# Shaping a nanobody against a MafI family immunity protein

A leucine on one of the target's helices sits in the middle of this binding site, with a phenylalanine beside it and charged residues nearby. The target is a MafI family immunity protein from Bacteroidota, possibly a single domain of it, and the binder is a nanobody. All structures here are modeled, so read every binding effect as a prediction, not a measurement.

Target sequence: MFNTKLKSSINEIITKASLFGLPQKDVDIAYEYINYNEHGLAIKHIADQLFEFDIKIDEPFYHSIISIADKMTMEKIQLDFLKNLVEE

Starting nanobody: QVQLQESGGGLVQAGGSLRLSCAGSGRTFDIRRMAWFRQAPGKEREFVSSISWSGSRTVYRDSVKGRFTIARDNAANAVYLQMNSLKPEDTAVYYCAALLRVDNELYWGQGTQVTVSS

Predicted structure:
């Protein structure tokens, strides 16, 4: 059951991204990355597309992304730009 | 610790309308967004629409824009989905979801069936 909890957490992040307005095409791309166990690419894609489309998010969602990135040993600095999207 | 209950589903002819309701109970004052998702047989669950607690930010899946309207009644702790110009491809179980401030978790209702016949 390698990374079952991690995969579940990332799937929830993808679902939440759609609630904030991430286009369905990008939601589908992120799910496809998860299907191939490319967890880092899924998170990076979501973050990049949220920024590209200037999709406003809130602080709890931002922190959930940072938390999962930390668990995957991704450098948090690569995702700090998401803080500029926090509005609520 | 939020419970969500959908209602308003049913059978309708193509071109018709339905109004879905989702009533929340429990710690409903912590809700920051409400949403509708749907799942057709044999398909993945997909996003339909969402609304912020203030009602100022609404989001729609492209295929429902102009046909569906989401609205929130904060006093009733409820969200509604007005579905117009229904098509057979809108046939699905519709789920209400709530995103809370404190635990950042999605809470799901049990779903309500919408069937659109040609």
């Amino acid at each position: 059951m390698f990374n079952t909890k991690l995969k579940s957490s990332i799937n929830e992040i993808i679902t939440k991204a759609s609630l904030f307005g991430l286009p369905q095409k990008d939601v589908d791309i992120a799910y496809e990355y998860i299907n191939y166990n490319e967890h880092g690419l899924a998170i990076k894609h979501i973050a990049d597309q949220l920024f590209e489309f200037d999709i406003k998010i809130d602080e709890p969602f931002y922190h959930s992304i940072i938390s999962i990135a930390d668990k995957m040993t991704m450098e948090k600095i690569q995702l700090d730009f998401l803080k500029n999207l926090v509005e609520e | 610790q939020v419970q969500l209950q959908e209602s308003g589903g049913g059978l309708v002819q193509a071109g018709g309308s339905l109004r879905l309701s989702c009533a929340g109970s429990g710690r409903t004052f912590d809700i920051r967004r409400m949403a509708w998702f749907r799942q057709a047989p044999g398909k993945e669950r997909e996003f339909v629409s969402s609304i912020s607690w203030s009602g100022s930010r609404t989001v729609y899946r492209d295929s429902v824009k102009g046909r569906f309207t989401i609205a929130r009644d904060n006093a009733a702790n409820a969200v509604y989905l007005q579905m117009n110009s229904l098509k057979p491809e809108d046939t699905a179980v519709y789920y209400c979801a709530a995103l809370l401030r404190v635990d950042n978790e999605l809470y799901w209702g049990q779903g309500t069936q919408v069937t659109v016949s040609s």

Numbering runs sequentially along each chain and follows no antibody scheme. Every mutation is in the binder, and each round is judged against the template, meaning the best design so far.

## p.Arg33Ile

Is a colleague right to think that p.Arg33Ile binds more poorly than the starting template? Yes, predicted binding is weaker. In CDR1, Arg33 hydrogen-bonds to the backbone of target Leu19 and rests against target Phe20. Isoleucine cannot make that side-chain bond, which may matter here, but the variant's pose is too uncertain to tell.

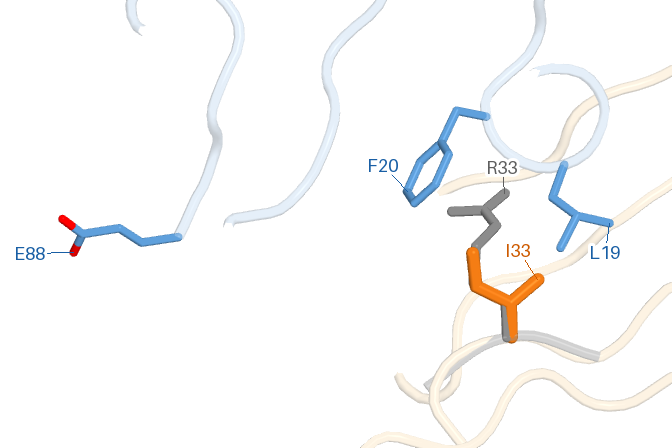
The p.Arg33Ile site near target Leu19, Phe20 and Glu88, with the old side chain gray, the new one orange and target residues blue. In every panel, a dashed line is a polar contact in that particular model; the text goes by what most predictions agree on, which may be fewer bonds.

## p.Arg33Leu, p.Val59Phe and p.Leu99Met

Should the combination of p.Arg33Leu, p.Val59Phe and p.Leu99Met be avoided? Yes, predicted binding drops sharply. The original residues touch target Leu19 and Phe20, Gly21, and Lys16, respectively, while the variant finds no reliable pose. A phenyl ring might crowd the backbone at target Gly21, but the mutations cannot be judged separately.

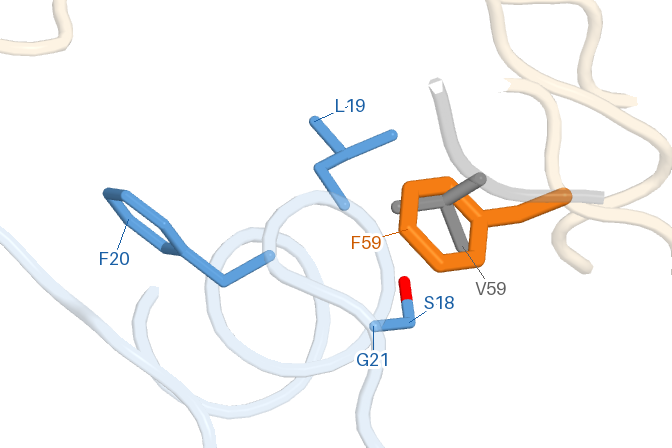
A close-up of p.Val59Phe with target Ser18, Leu19, Phe20 and Gly21.

## p.Arg32Tyr

How does p.Arg32Tyr stack up against the template? Far behind it in predicted binding. Arg32, in CDR1, forms a salt bridge with target Asp58 and leans on target Pro60. Tyrosine replaces a flexible, charged chain with a stiff ring that may fit poorly, and the model cannot place the variant with confidence.

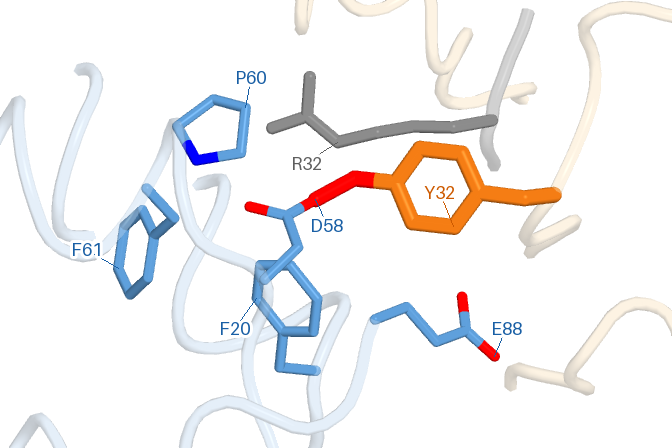
Target Phe20, Asp58, Pro60, Phe61 and Glu88 around p.Arg32Tyr.

## p.Ser50Gln

If you need a binder at least as good as the template, does p.Ser50Gln clear that bar? No, it is predicted to fall well short. Ser50, in CDR2, lies against target Leu19 and hydrogen-bonds to its backbone. The variant has no dependable pose. Glutamine can also donate a hydrogen bond, but is probably too long for so close an approach.

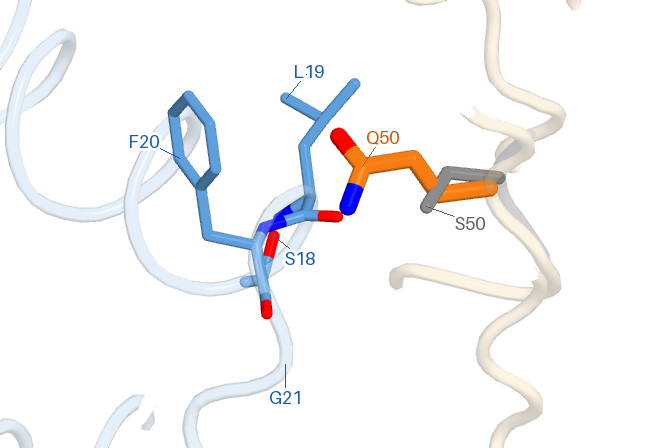
The p.Ser50Gln variant laid onto the earlier design's pose, beside target Ser18, Leu19, Phe20 and Gly21.

## p.Leu106His

Does p.Leu106His strengthen the binder's hold? No, modeled binding gets much weaker. Leu106, in CDR3, covers target Thr15 and Leu19. A polar, flat histidine plausibly suits that greasy surface less well, though no trustworthy pose emerges to confirm it.

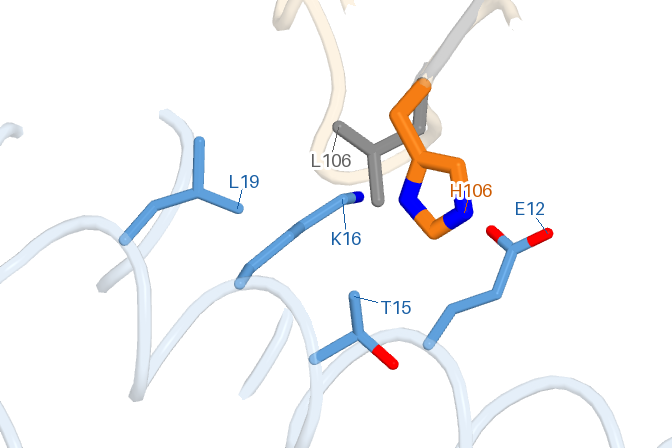
The p.Leu106His variant overlaid on the earlier pose, with target Glu12, Thr15, Lys16 and Leu19.

## p.Ala35Gly

How is binding affected by p.Ala35Gly? Hardly at all, by prediction. The methyl group of Ala35 in CDR1 meets target Leu19, whereas glycine only grazes it, and binder Leu106 slips off that leucine too. These contacts seem dispensable, but nothing is gained, so the template keeps alanine.

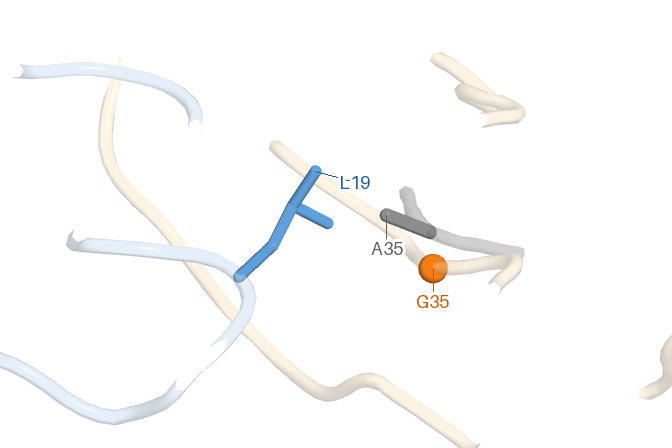
A close-up of p.Ala35Gly beside target Leu19.

## p.Arg32Ser

Suppose your colleague expects p.Arg32Ser to bind more poorly than the template: is that so? No, it is predicted to bind more strongly. Serine trades the salt bridge with target Asp58 for a hydrogen bond and gives up target Pro60.

The surroundings shift too. Binder Arg61, Leu99 and Arg101 now reach target Gln24, Leu19 and Pro60, respectively. Binder Arg33 and Asn104 lose hydrogen bonds to the target's backbone, and binder Phe37 leaves target Leu19. Given the tyrosine result, a small side chain may let the nanobody settle better. Ser32 enters the template.

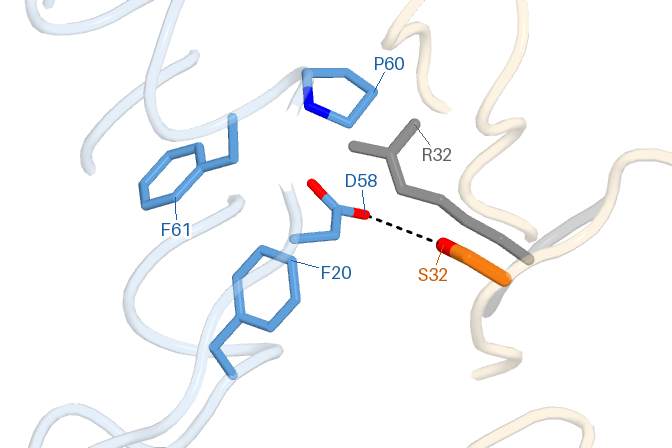
The p.Arg32Ser site with target Phe20, Asp58, Pro60 and Phe61.

## p.Asp30Ser, p.Asp103Thr and p.Glu105Ile

Is it best to avoid making p.Asp30Ser, p.Asp103Thr and p.Glu105Ile together? Yes, computed binding falls steeply. Positions 30 and 103 make no lasting target contact before or after, and Ile105 removes a negative charge near target Glu12. Binder Asn104 gains a hydrogen bond to target Lys16, but binder Val59 and Arg61 lose target Gly21 and Gln24. Losing that edge of the interface may outweigh the relief from repulsion.

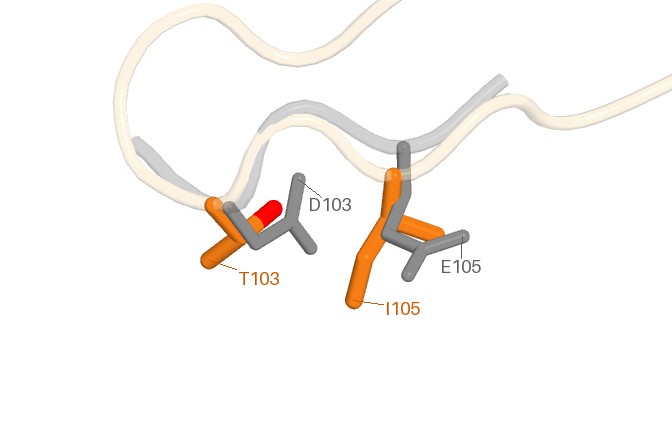
A close-up of p.Glu105Ile and p.Asp103Thr, with no target residue near enough to draw.

## p.Arg33Ile, p.Trp53Arg and p.Glu105Ile

Where does a variant with p.Arg33Ile, p.Trp53Arg and p.Glu105Ile stand against the template? Behind it, the prediction says. Ile33 still covers target Leu19 and Phe20 but forfeits the salt bridge Arg33 now makes with target Glu88. Neither Arg53 in CDR2 nor Ile105 in CDR3 holds the target. Binder Phe37 and Leu106 regain target Leu19 as Ala35 loses it, and these mixed changes single out no cause.

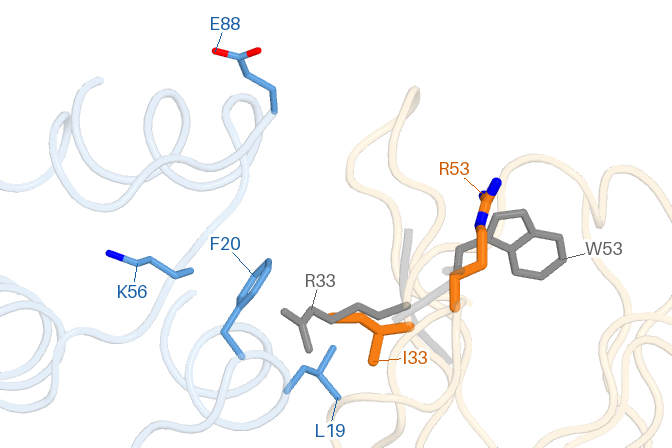
Target Leu19, Phe20, Lys56 and Glu88 in a view of p.Arg33Ile and p.Trp53Arg.

## p.Asp30Ser, p.Arg33Ile and p.Ser52Asp

Can p.Asp30Ser, p.Arg33Ile and p.Ser52Asp together match the template? Yes, and they surpass it in predicted binding. Ile33 again keeps target Leu19 and Phe20 without the salt bridge. Ser30 makes no steady contact, and Asp52 in CDR2 loses serine's faint touch on target Glu88. Binder Phe37 returns to target Leu19, and binder Arg57 hydrogen-bonds to the backbone of target Lys56.

Isoleucine suits this hydrophobic pair chemically, yet the earlier Ile33 variants lost ground, so its value appears to depend on context. All three mutations are carried forward.

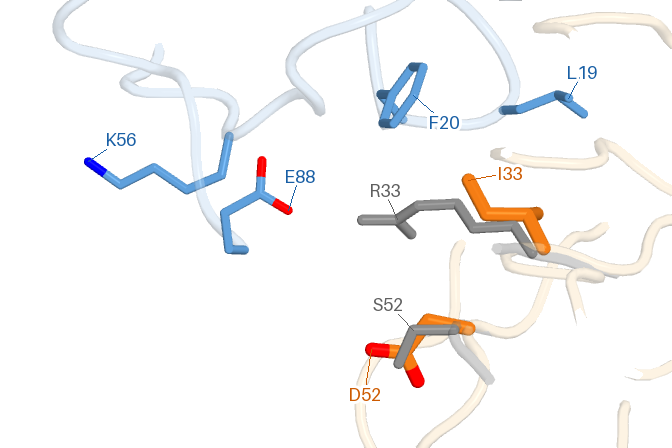
A view of p.Arg33Ile and p.Ser52Asp with target Leu19, Phe20, Lys56 and Glu88.

## p.Ser32Thr, p.Arg101Tyr and p.Asn104Thr

Do p.Ser32Thr, p.Arg101Tyr and p.Asn104Thr tighten the grip? No, predicted binding is far weaker. Thr32 loses what has become a light touch on target Asp58. In CDR3, Tyr101 stays on target Pro60 but cannot keep arginine's salt bridge with target Glu88. Thr104 retains the backbone hydrogen bond to target Lys16 while leaving Pro60. Together these losses may outweigh a new bond from binder Leu106's backbone to target Glu12.

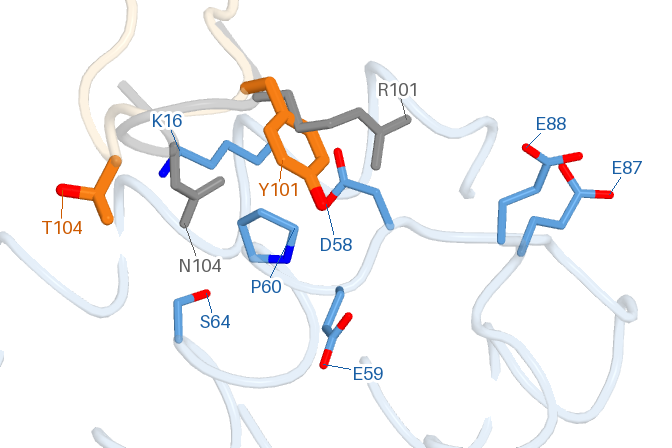
Target Lys16, Asp58, Pro60 and Glu88 among the residues around p.Asn104Thr and p.Arg101Tyr.

## p.Leu99Phe

What does p.Leu99Phe do to binding? It is predicted to do considerable harm. Leu99, in CDR3, now nestles among target Lys16, Leu19 and Phe20, and the variant cannot be docked convincingly. Both side chains are hydrophobic, so shape is the likelier problem: a broad ring may not fit where a branched chain does.

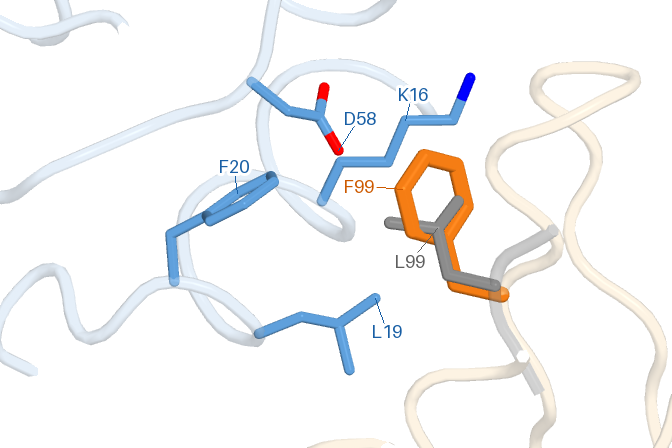
The p.Leu99Phe site with target Lys16, Leu19, Phe20 and Asp58.

## p.Ile33Trp, p.Val59Gln and p.Leu99His

Would your colleague be right that p.Ile33Trp, p.Val59Gln and p.Leu99His together bind less well than the template? Yes, and by a wide predicted margin. Trp33 and Gln59 keep their predecessors' contacts, but His99 touches only target Lys16, abandoning Leu19 and Phe20. Binder Arg57 also loses its bond to target Lys56. This fits a preference for leucine at 99, without isolating it.

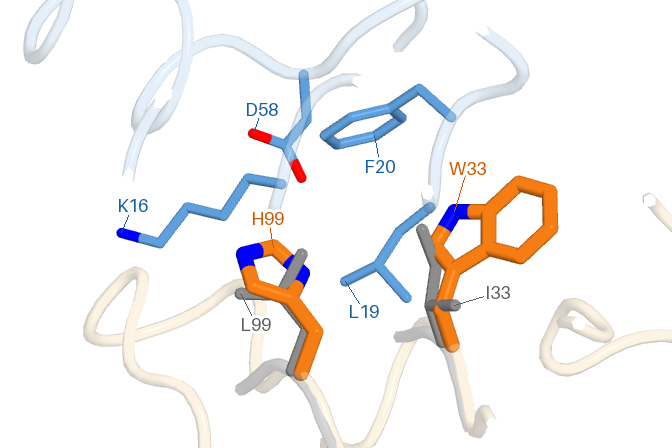
A close-up of p.Leu99His and p.Ile33Trp with target Lys16, Leu19, Phe20 and Asp58.

## p.Phe29Ser, p.Arg57Ser and p.Glu105Ile

Should you steer clear of combining p.Phe29Ser, p.Arg57Ser and p.Glu105Ile? Yes, modeled binding drops a long way. Arg57, in CDR2, lies along target Lys56 and hydrogen-bonds to the backbones of target Phe20 and Lys56. Serine loses all of this, presumably for lack of reach. Position 29 stays off the target, and Ile105 again removes the repulsion with target Glu12. Arginine's loss is the leading suspect, although every Ile105 variant has also done worse.

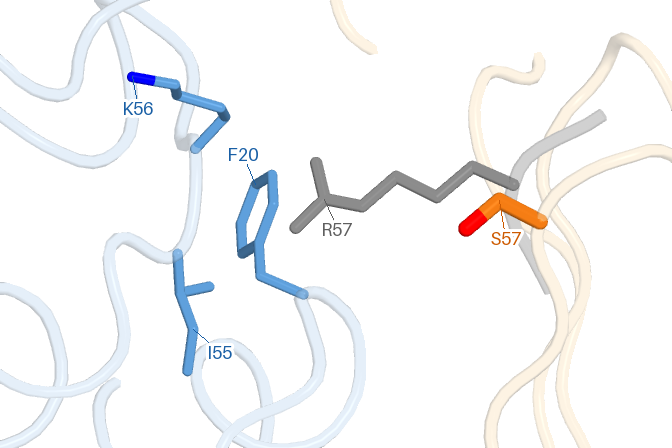
Target Phe20, Ile55 and Lys56 around p.Arg57Ser.

## p.Phe29Ser, p.Leu100Asp and p.Asp103Thr

How does the variant with p.Phe29Ser, p.Leu100Asp and p.Asp103Thr compare with the template? It comes out ahead in predicted binding. None of these positions, in CDR1 and CDR3, steadily touches the target before or after. Binder Glu105 no longer sits close to target Glu12, so a subtle loop shift may ease repulsion, but direct contacts do not explain the gain. All three mutations join the template.

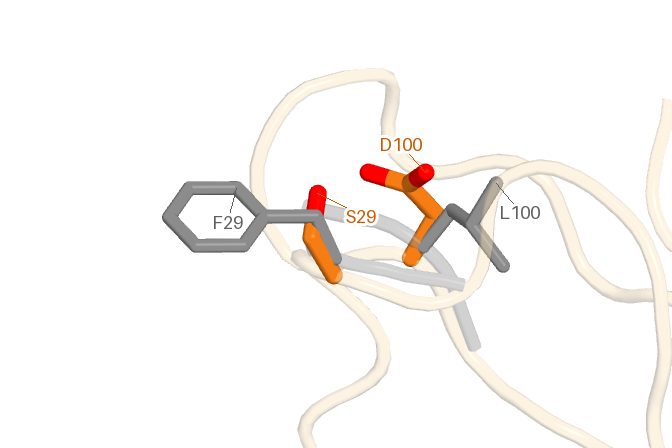
A close-up of p.Phe29Ser and p.Leu100Asp, with no target residue close enough to show.

## p.Ile33Leu, p.Arg57Leu and p.Asn104Tyr

Does a binder with p.Ile33Leu, p.Arg57Leu and p.Asn104Tyr at least equal the template? No, it is predicted to fall far short. In the template, Ile33 covers target Leu19 and Phe20, Arg57 now forms a salt bridge with target Glu87, and Asn104 sits against target Lys16 and Pro60. Leucine cannot supply the charge and tyrosine may be too bulky, but without a credible pose these remain guesses.

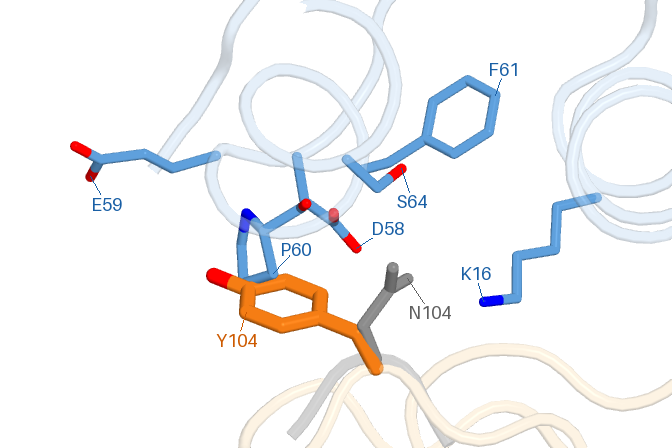
The p.Asn104Tyr variant laid onto the earlier pose, near target Lys16, Asp58, Pro60 and Phe61.

## p.Val102Gly, p.Asn104Asp and p.Leu106Ile

Do p.Val102Gly, p.Asn104Asp and p.Leu106Ile, all in CDR3, strengthen the hold? No, predicted binding weakens. Asp104 gains a salt bridge with target Lys16 but brings its negative charge near target Asp58. Ile106 extends from target Lys16 to Thr15 and Leu19, while Gly102 loses a slight touch on target Pro60 and binder Ser50 no longer presses on target Leu19. Repulsion or a looser loop could outweigh the added contacts.

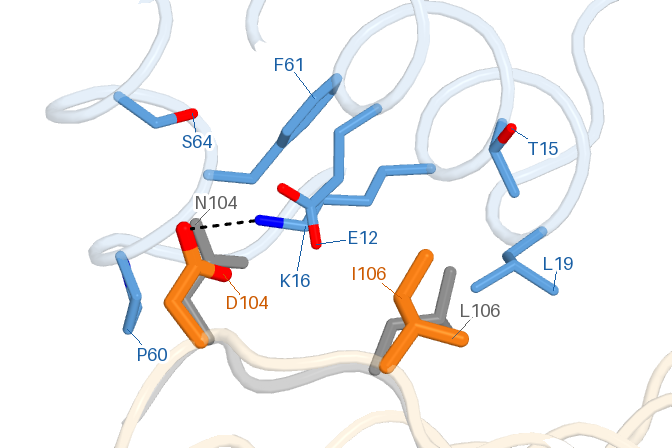
A view of p.Asn104Asp and p.Leu106Ile with target residues including Thr15, Lys16, Leu19 and Pro60.

## What this target wants

The best design carries p.Phe29Ser, p.Asp30Ser, p.Arg32Ser, p.Arg33Ile, p.Ser52Asp, p.Leu100Asp and p.Asp103Thr. It is predicted to bind far better than the starting nanobody, with a confidently modeled interface.

Final nanobody: QVQLQESGGGLVQAGGSLRLSCAGSGRTSSISIMAWFRQAPGKEREFVSSIDWSGSRTVYRDSVKGRFTIARDNAANAVYLQMNSLKPEDTAVYYCAALDRVTNELYWGQGTQVTVSS

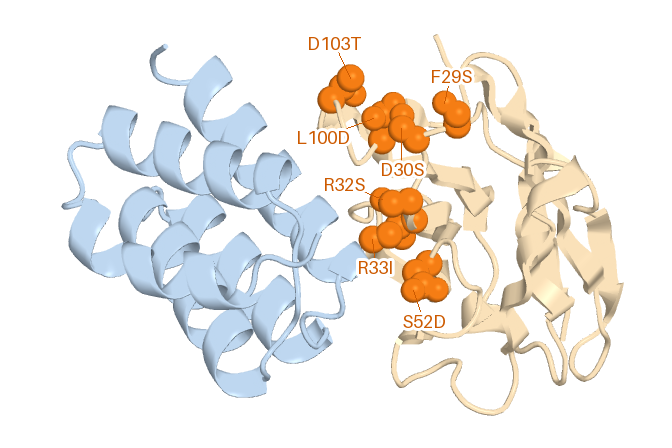
The whole final complex, with the target pale blue, the binder pale orange and side chains that differ from the start as orange spheres.

The predictions favor a snug hydrophobic cover over target Leu19 and Phe20. Binder Ile33 and Leu99 meet both, while framework Phe37 and Phe47 close around the leucine and little Ser50 bonds to its backbone. Binder Leu106 rests on target Lys16, and framework Trp108 on target Thr15.

Around that core, they favor a long, positive Arg57 reaching target Lys56 and Glu87, a compact Val59 on target Gly21, and Arg61 bonding to target Gln24. They also support a small serine at binder position 32 and a neutral Asn104 against target Lys16 and Pro60.

The clearest things to avoid are tyrosine at binder position 32, glutamine at 50, phenylalanine at 99 and histidine at 106. Variants that replace Arg57 or Asn104, or introduce Ile105, also fare worse, though only combinations were tried. In these models, fit appears to count for more than any one salt bridge.